Changing a nanobody against a ParB/Sulfiredoxin domain

The target is a ParB/Sulfiredoxin domain-containing protein from Bacteria; the sequence may be only one domain of it. ParB-family proteins are best known for helping bacteria partition their chromosomes and plasmids.

Target sequence: MPVIDLAWHLDLPFWANGGKPFKVRPSAVAADRSRYPAQWERTMAADLRFALHARTRSTGQVVILDGIHRLLKASILGWPTVNVRLLTEADLDDIAIAAPR

The binder is a nanobody, a single antibody domain that reaches its target mainly through three loops, CDR1, CDR2 and CDR3. It is the first incumbent, the design each candidate must beat.

Starting nanobody: QVQLVESGGGSVQAGGSLRLSCAASGTTDAIVMMGWFRQAPGKEREGVAALKVFGSSTYYADSVKGRFTVSLDNAKNTVYLQMNSLKPEDTALYYCAALLGLRGGSSPYGDGLYWGQGTQVTVSA

The two are predicted to dock like this:
Amino acid sequence: MPVIDLAWHLDLPFWANGGKPFKVRPSAVAADRSRYPAQWERTMAADLRFALHARTRSTGQVVILDGIHRLLKASILGWPTVNVRLLTEADLDDIAIAAPR
Amino acid sequence: QVQLVESGGGSVQAGGSLRLSCAASGTTDAIVMMGWFRQAPGKEREGVAALKVFGSSTYYADSVKGRFTVSLDNAKNTVYLQMNSLKPEDTALYYCAALLGLRGGSSPYGDGLYWGQGTQVTVSA
Repeated sequence: MPVIDLAWHLDLPFWANGGKPFKVRPSAVAADRSRYPAQWERTMAADLRFALHARTRSTGQVVILDGIHRLLKASILGWPTVNVRLLTEADLDDIAIAAPR
Repeated sequence: QVQLVESGGGSVQAGGSLRLSCAASGTTDAIVMMGWFRQAPGKEREGVAALKVFGSSTYYADSVKGRFTVSLDNAKNTVYLQMNSLKPEDTALYYCAALLGLRGGSSPYGDGLYWGQGTQVTVSA
């Protein structure tokens, strides 16, 4: 799947800073790696052989559920595409955090 | 594009329990993370607990680990915060937050985050 079609995820505040969630955009890590050395190291250690996990919304939009470090690495390295696995409803049910039945 | 409505706040004695709920409506299929924040008077808002909607990742502030549990009912688009062994220092206004993965969309604050109005928790000694 084209990286350019997924890159908007990199501007969302997915990552914590100073123990506070929802603070750091992945794009900020790429712009200033010296400010975010741990996130940079995790990004460069990401293994692009493994597909990102995503779902398709009813609108057709693809939303990444797991693999933001892999996406950022692919973007930094200038890869045109990444491997994406679209999760089925059964897959989503298996991985959702929910109360026991 | 998402509305969050918190409930379940109230007054309780130290050692007591409360369960907060946050119901999401609107474009809920775009929610990728949900969490709870709190703000006591004169203090900065702090993260309490958060989870990925799809996945096993949870986050807890050190001050609440072992006492608070965040959970999600995907069928109802509702996140919960079970608060046990409450202490007076847990007294705060508790906010629900959702991070939306929307292409080209933004929250009212331009950061992809949507906030509820908050629910008050008061813990007396």

Residues are numbered sequentially along each chain shown, not by an antibody scheme.

The target's site combines a greasy surface with charged spots. Its Pro13, Phe14, Pro21 and Phe22 form one hydrophobic area, and Leu65, Leu92 and Ile95 another. Around them lie the target's Trp8, Lys20, Arg57 and Asp66. In the starting model, the binder's Leu99 and Leu113 (CDR3) and Met33 (CDR1) cover the first area, while Phe54 (CDR2) covers the second. Binder Asp29 pairs with target Arg57, binder Lys52 with target Asp66, and binder Glu44 with target Lys20.

Every structure and every binding outcome here is a computed estimate, and no experiment has yet tested any of them.

1. What happens when Y59E in CDR2 is combined with L99V and R103S in CDR3? The candidate underperforms the incumbent in silico, so the starting design stays. Tyr59 had hydrogen-bonded to the backbone of the target's Gly19 and rested on Pro21; Leu99 had covered Pro13, Phe14 and Phe22; Arg103 had lain against Trp8. The candidate's own pose is uncertain, so its new contacts can't be read. Three smaller or more polar side chains may simply offer the greasy surface less, but the blame can't be divided.

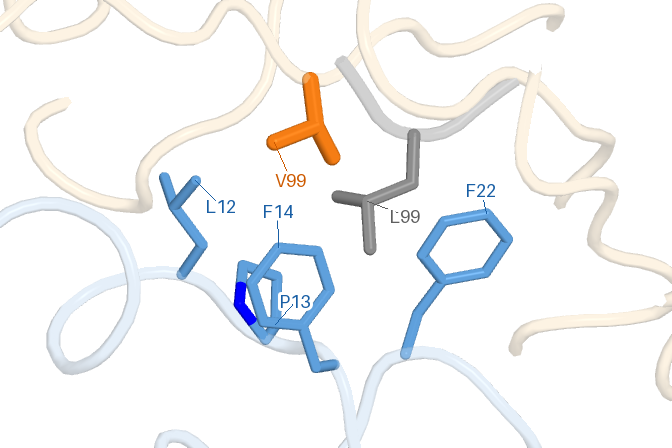
L99V in close-up, with the old side chain gray, the new one orange and the target's Leu12, Pro13, Phe14 and Phe22 blue. Throughout, dashed lines are the polar contacts of just the one model drawn; the text counts only contacts that most of the models share.

2. Could a positive charge serve in CDR1, through M33R alone? This candidate is predicted to bind more weakly, and the starting design remains the incumbent. Met33 had sat against the target's Phe22, a hydrophobic partner for a hydrophobic side chain. The model doesn't place the arginine reliably. A likely reason is the cost of bringing a charge to a greasy patch in this particular background.

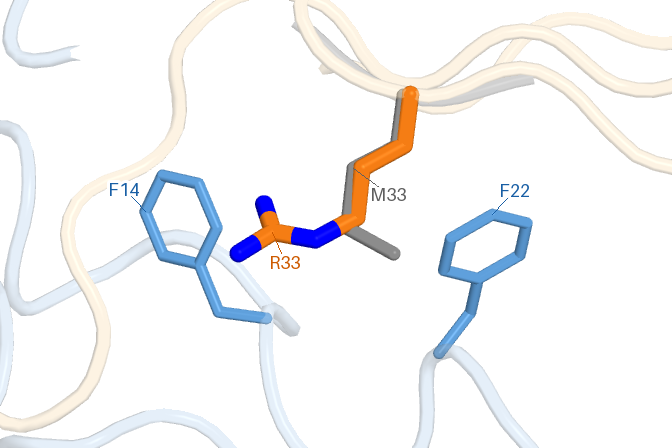
M33R laid onto the earlier design's pose, with the target's Phe14 and Phe22.

3. What if all three loops change at once, with D29S in CDR1, F54D in CDR2, and L99A and R103G in CDR3? Predicted affinity falls, and the incumbent is kept. Asp29 had formed a salt bridge with the target's Arg57, Phe54 had covered Leu65, Leu92 and Ile95, and Leu99 and Arg103 had held the Pro13, Phe14, Phe22 and Trp8 side. No trustworthy pose shows what replaces them. The candidate gives up a charge, an aromatic ring and two large side chains, which plausibly explains the drop without ranking the losses.

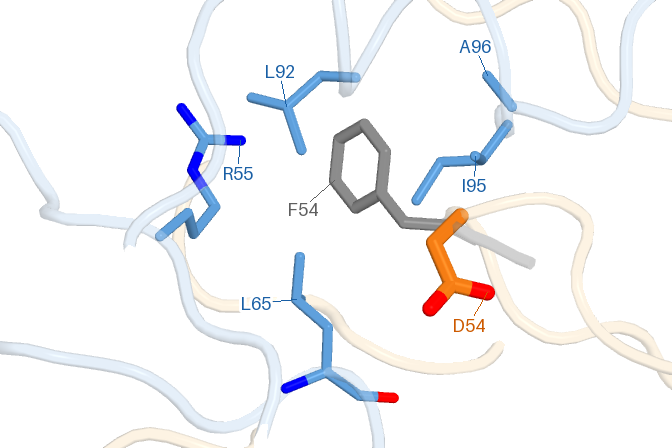
F54D laid onto the earlier design's pose, with the target's Arg55, Leu65, Leu92, Ile95 and Ala96.

4. Does F54D in CDR2 fare differently when its companions are L100R and R103G in CDR3? The combination is predicted to be harmful, and the starting design stays in place. Phe54 had filled the hydrophobic area around the target's Leu65, Leu92 and Ile95, and Arg103 had lain along Trp8, whereas Leu100 had only grazed Leu12. The candidate's placement is again unreliable. Aspartate is small and charged, a poor match for that greasy area, though the other two changes may share the blame.

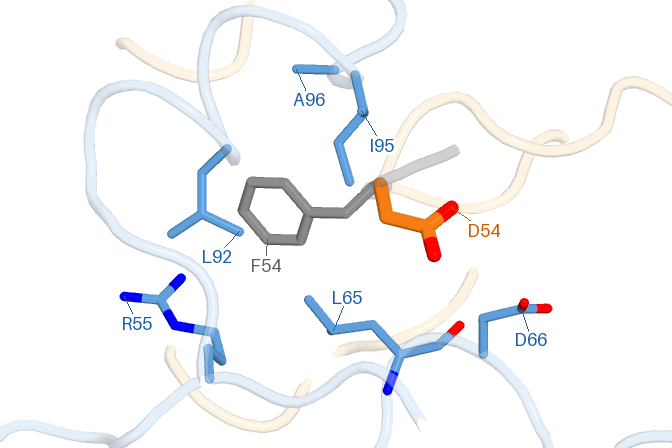
F54D laid onto the earlier design's pose, with the target's Arg55, Leu65, Asp66, Leu92, Ile95 and Ala96.

5. Can changes at the edge of the contact help, with L51Y, V53G and S57T in CDR2 and G101S in CDR3? In silico the candidate underperforms, so nothing is carried forward. Neither Leu51 nor Ser57 had a steady partner on the target, and Val53 only brushed Ala96. Gly101 ran close to Trp8, Leu12, Gln61 and Val63 without settling on any of them. With no dependable pose for the candidate, the contacts don't explain the result.

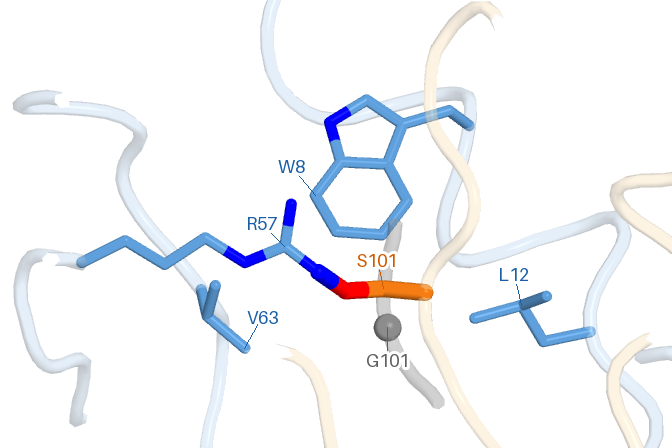
G101S in close-up, with the target's Trp8, Leu12, Arg57 and Val63.

6. What do two CDR3 changes, L102V and G112N, do together? Predicted affinity rises, and this candidate becomes the incumbent. Position 102 looks much the same before and after, lightly touching the target's Trp8, Arg57 and Gln61. Position 112 differs: glycine only grazed Leu12, while asparagine rests firmly against it. The added side chain may account for the gain, but the two changes were not tested apart.

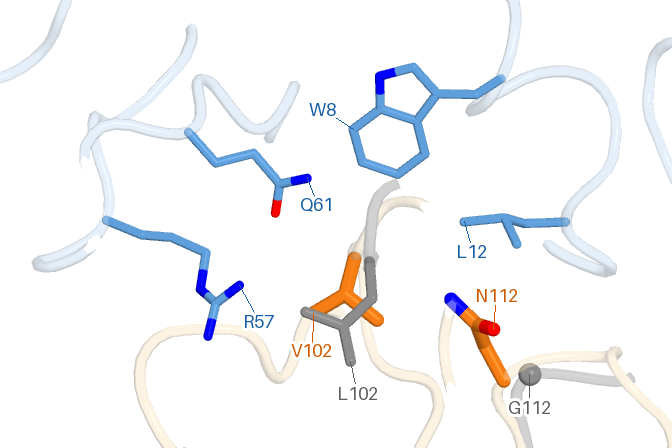
L102V and G112N in close-up, with the target's Trp8, Leu12, Arg57 and Gln61.

7. What if M33R in CDR1 returns, now alongside V53R and G55L in CDR2 and L113V in CDR3? The candidate outperforms the incumbent in silico and replaces it. Arg33 stays against the target's Phe14 and Phe22 and adds a hydrogen bond to the backbone of Leu65. Leu55 covers Leu65 and Asp66, although the backbone hydrogen bond that Gly55 made with Ile95 is gone. Val113 keeps Phe22 but loses Pro13, and Arg53 merely brushes Leu65. Asp29 and Ala30 also lose their packing against Arg57. The new contacts at 33 and 55 may outweigh these losses, but no single change earns the credit.

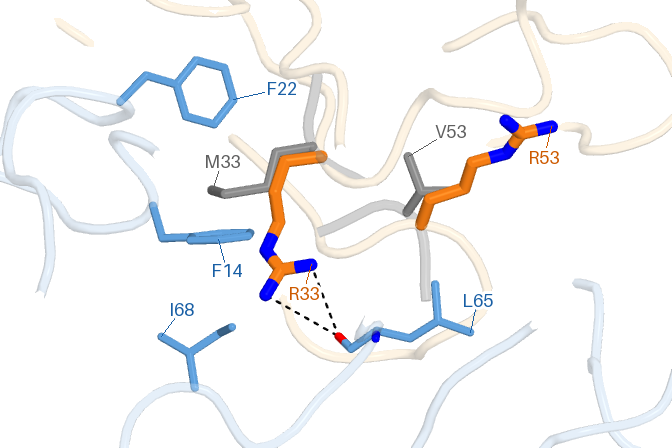
M33R and V53R in close-up, with the target's Phe14, Phe22, Leu65 and Ile68.

8. Should positions 53 and 113 go back to their starting residues, through R53V in CDR2 and V113L in CDR3, with T58V in CDR2 added? Predicted affinity is far lower, and the incumbent holds. Arg53 had only skimmed the target's Leu65 and Thr58 had no steady contact, while Val113 had rested on Phe22. The candidate has no reliable pose. The larger leucine may no longer fit comfortably beside the changed CDR1 and CDR2, but that is a guess from a mixed set.

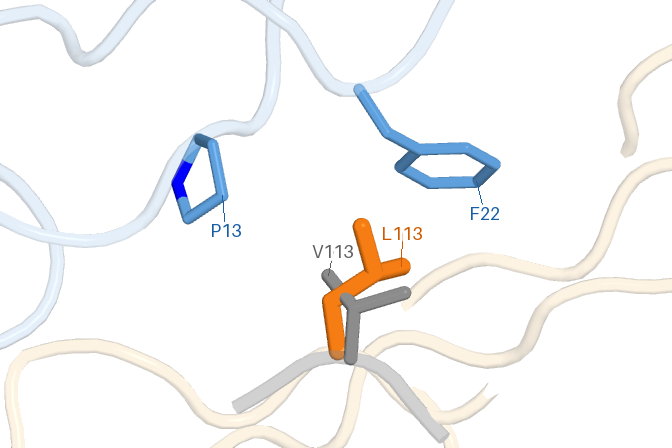
V113L in close-up, with the target's Pro13 and Phe22.

9. What if R53V and T58V in CDR2 are kept but joined by Y109G in CDR3, leaving Val113 alone? This candidate is predicted to bind more tightly and becomes the incumbent. None of the three new residues has a steady contact with the target. Elsewhere, the binder's Asp29 and Ala30 pack against Arg57 again, while Leu55 lets go of Leu65 and keeps Asp66. The direct contacts don't say why this helps. Compared with the previous candidate, either V113L did harm there or Y109G does good here; both may be true.

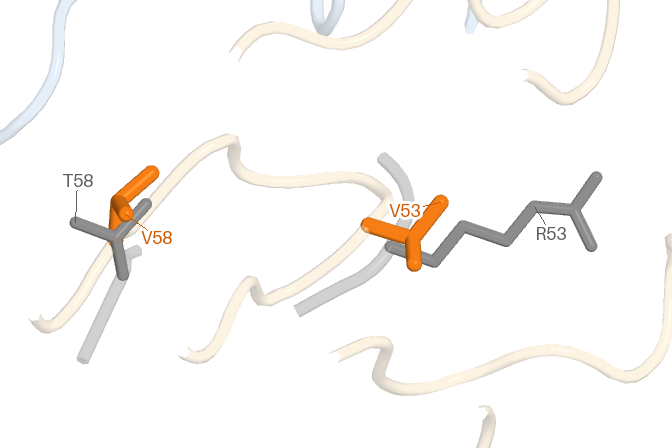
R53V and T58V in close-up, where no target residue is close enough to be drawn.

10. Does CDR2 need a side chain at position 55, or will L55G do? The change is predicted to be very harmful, and Leu55 stays. It had packed against the target's Asp66, and glycine has no side chain with which to do so. Since nothing else changed, the loss belongs to this position. The missing bulk is the likely reason, though the candidate's pose is too uncertain to show it.

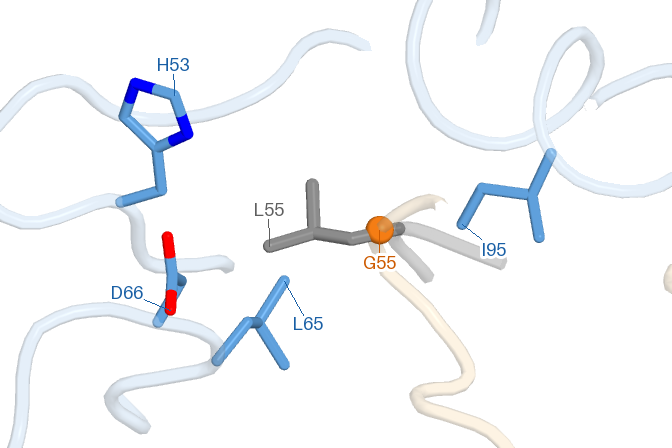
L55G laid onto the earlier design's pose, with the target's His53, Leu65, Asp66 and Ile95.

11. Can CDR3 take a large aromatic ring in place of a small acid, through D111Y? Predicted affinity falls steeply, and the candidate is dropped. Asp111 had only light contact with the target's Pro13 and Arg25. Tyrosine is much larger and lacks the negative charge that suits a neighboring arginine. Either difference could matter, and without a dependable pose the model can't separate them.

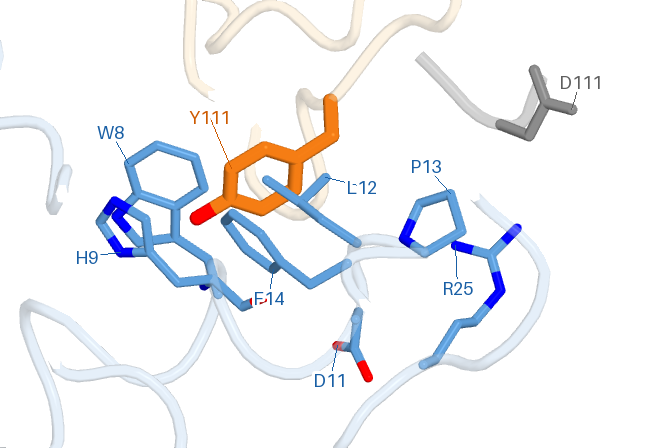
D111Y laid onto the earlier design's pose, with the target's Trp8, His9, Asp11, Leu12, Pro13, Phe14 and Arg25.

12. Would larger side chains fill the interface better, with S57F in CDR2 and L99F and D111E in CDR3? In silico this candidate underperforms by a wide margin, and the incumbent remains. Leu99 had covered the target's Pro13, Phe14 and Phe22, Asp111 had lightly touched Pro13 and Arg25, and Ser57 had no steady partner. All three replacements are bigger, and crowding is a reasonable suspicion. The modeled placement is not firm enough to confirm it or to name the culprit.

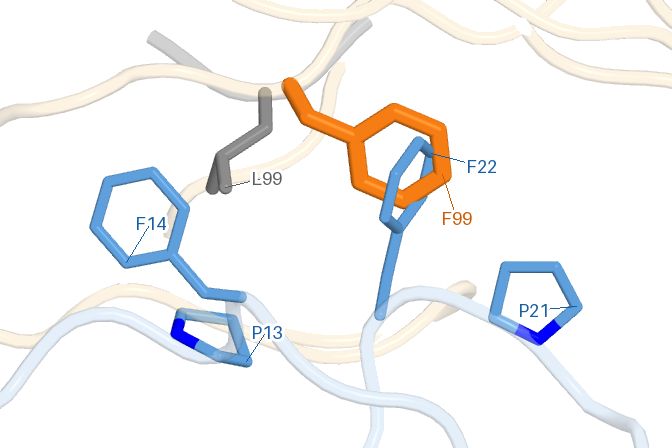
L99F laid onto the earlier design's pose, with the target's Pro13, Phe14, Pro21 and Phe22.

13. What does a more rigid residue do at the CDR2 position just examined, through L55P? The change is predicted to be helpful, and Pro55 enters the incumbent. It keeps the packing against the target's Asp66. Around it, binder Val32 now reaches Leu65, Lys52 packs on Asp66 and Phe54 gains His53. Proline's stiffness may hold the loop in a favorable shape. Because this was the only change, the gain can be assigned to it.

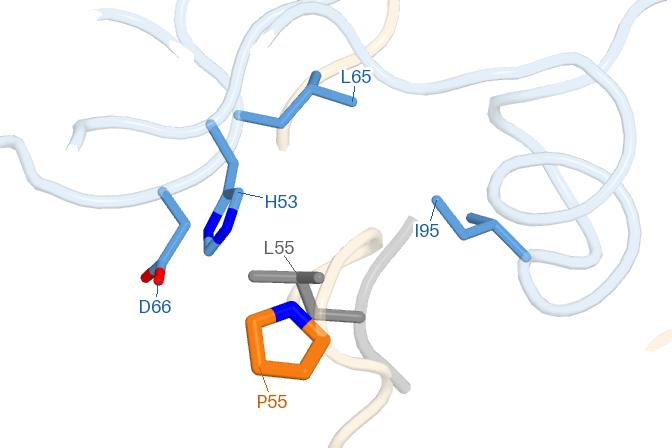
L55P in close-up, with the target's His53, Leu65, Asp66 and Ile95.

14. How much does the charge in CDR1 matter, if R33E reverses it? Predicted affinity is far lower, and Arg33 is retained. Arginine had packed on the target's Phe14 and Phe22 and hydrogen-bonded to the backbone of Leu65. Glutamate keeps only the Phe22 contact, and the binder's Lys52 stops packing on Asp66. A shorter, negatively charged side chain probably can't do arginine's job here, where the target's Asp66 is also negative.

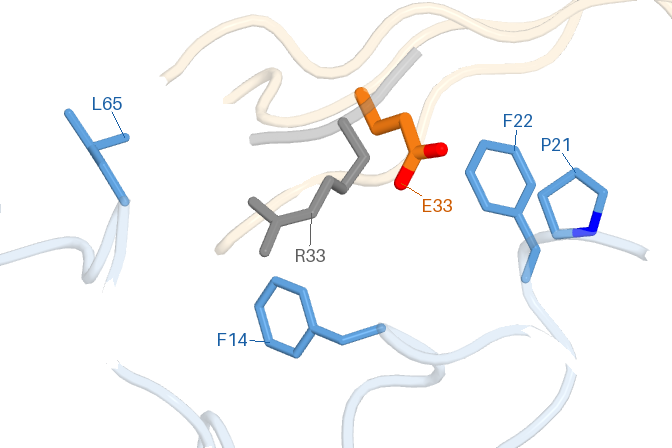
R33E in close-up, with the target's Phe14, Pro21, Phe22 and Leu65.

15. Can CDR1 become greasier through D29M and M34I? The candidate is predicted to bind much more weakly, so neither change is kept. Asp29 had made a salt bridge with the target's Arg57 and hydrogen bonds to Ser58, including its backbone. Met29 sits on Phe14 instead, and the whole pose shifts. Binder Ala30 loses Arg57, Val32 loses Leu65 and Ala97 loses Phe22. Met34 had only grazed Phe22, and Ile34 finds nothing steady. Losing the negative charge opposite an arginine is the likeliest cause, though M34I came along too.

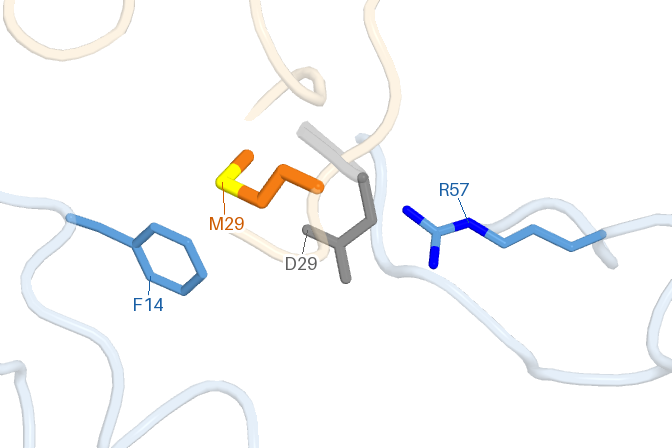
D29M with the old binder laid onto the new pose, and the target's Phe14 and Arg57.

16. What is Arg103 worth by itself, if R103G removes its side chain from CDR3? Predicted affinity falls, and the arginine stays. It had packed against the target's Trp8; glycine leaves only faint contact with Trp8 and Gln61. This time the change stands alone, so the loss belongs to position 103. The absence of a long side chain to lie against the aromatic ring is the probable reason.

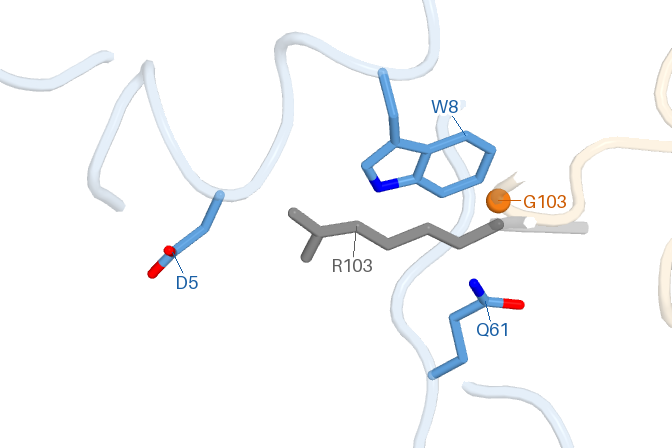
R103G in close-up, with the target's Asp5, Trp8 and Gln61.

17. What if D29G strips the side chain from CDR1 while G110R adds a charge to CDR3? The pair is predicted to be severely harmful, and the incumbent is unchanged. Asp29's salt bridge with the target's Arg57 and its hydrogen bonds to Ser58 vanish, leaving glycine barely in reach of Arg57. Gly110 had brushed Arg25; Arg110 has no steady contact. Losing the acid is a likely cause, and setting one positive charge near another may add to it.

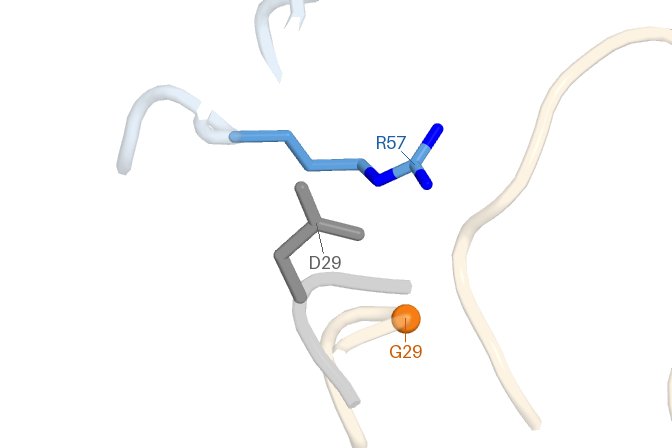
D29G with the old binder laid onto the new pose, and the target's Arg57.

18. Is there room for a polar side chain at the tip of CDR3, through G101N? Predicted affinity is far lower, and Gly101 stays. The puzzle is that asparagine gains contacts: it packs on the target's Trp8, His9 and Val63 and hydrogen-bonds to the backbone of Ile64. Meanwhile the binder's Arg33 loses its hydrogen bond to the backbone of Leu65. The extra bulk may disturb better contacts elsewhere, a reminder that more contacts don't guarantee a better prediction.

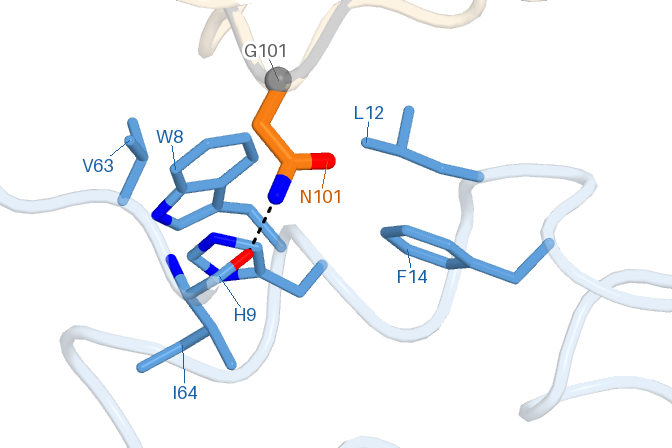
G101N in close-up, with the target's Trp8, His9, Leu12, Phe14, Val63 and Ile64.

19. Do larger hydrophobic residues help at two contact points, with A30L in CDR1 and L99F in CDR3? The candidate underperforms badly in silico, and the incumbent stands. Ala30 had nestled against the target's Arg57, and Leu99 had covered Pro13, Phe14 and Phe22. Both replacements remain hydrophobic, so excess size is the natural suspect. The pose is too doubtful to show which one, if either, is crowded.

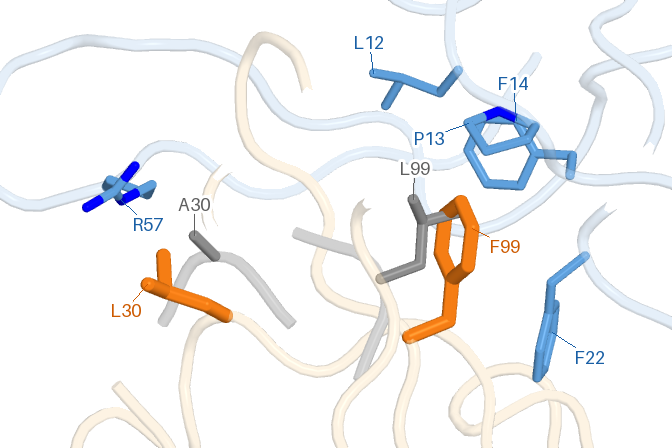
L99F and A30L in close-up, with the target's Leu12, Pro13, Phe14, Phe22 and Arg57.

The overall best is therefore the candidate that introduced L55P. Relative to the start it carries M33R, G55P, T58V, L102V, Y109G, G112N and L113V, and its predicted affinity is far higher. Its modeled interface is confident.

Final nanobody: QVQLVESGGGSVQAGGSLRLSCAASGTTDAIVRMGWFRQAPGKEREGVAALKVFPSSVYYADSVKGRFTVSLDNAKNTVYLQMNSLKPEDTALYYCAALLGVRGGSSPGGDNVYWGQGTQVTVSA

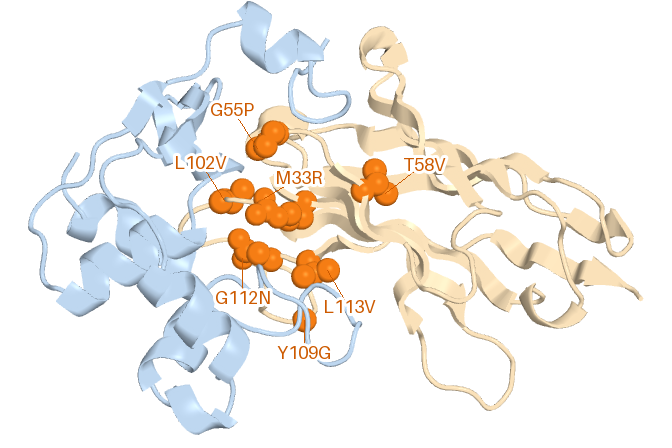
The whole final complex, with the target pale blue, the binder pale orange and the side chains that differ from the start shown as orange spheres.

What does this target want from a binder? The predictions favor a hydrophobic core framed by well-placed charges. For the target's Pro13, Phe14 and Phe22, they favor a medium-sized greasy side chain at binder position 99: valine, alanine and phenylalanine all came with losses, though always in company. Valine at 113 belongs to the best design, but its own effect was never isolated. Near the target's Leu65 and Ile95, an aromatic residue at 54 looks right, and aspartate there accompanied two losses.

Among the charges, an acid at 29 suits the target's Arg57; serine, methionine and glycine all appeared in weaker candidates, each with other changes. Arginine at 33 depends on its surroundings: it is unfavorable alone in the starting design, yet part of a later gain, and reversing its charge there is very costly. Arginine at 103 is favored beside the target's Trp8, with a loss when it alone becomes glycine.

Shape matters as well. Position 55 wants a side chain against the target's Asp66, and proline is predicted to beat leucine, which in turn far surpasses glycine. Position 101 favors glycine: asparagine alone is very harmful, and serine came with a loss. Aspartate at 111 is best left alone, since tyrosine is very harmful and glutamate appeared in a poor combination. Asparagine at 112 looks useful against the target's Leu12, though it arrived with L102V.

What the predictions advise against, then, is putting an acid into the greasy areas, removing the acid that faces Arg57, and adding bulk where the loops already fit closely.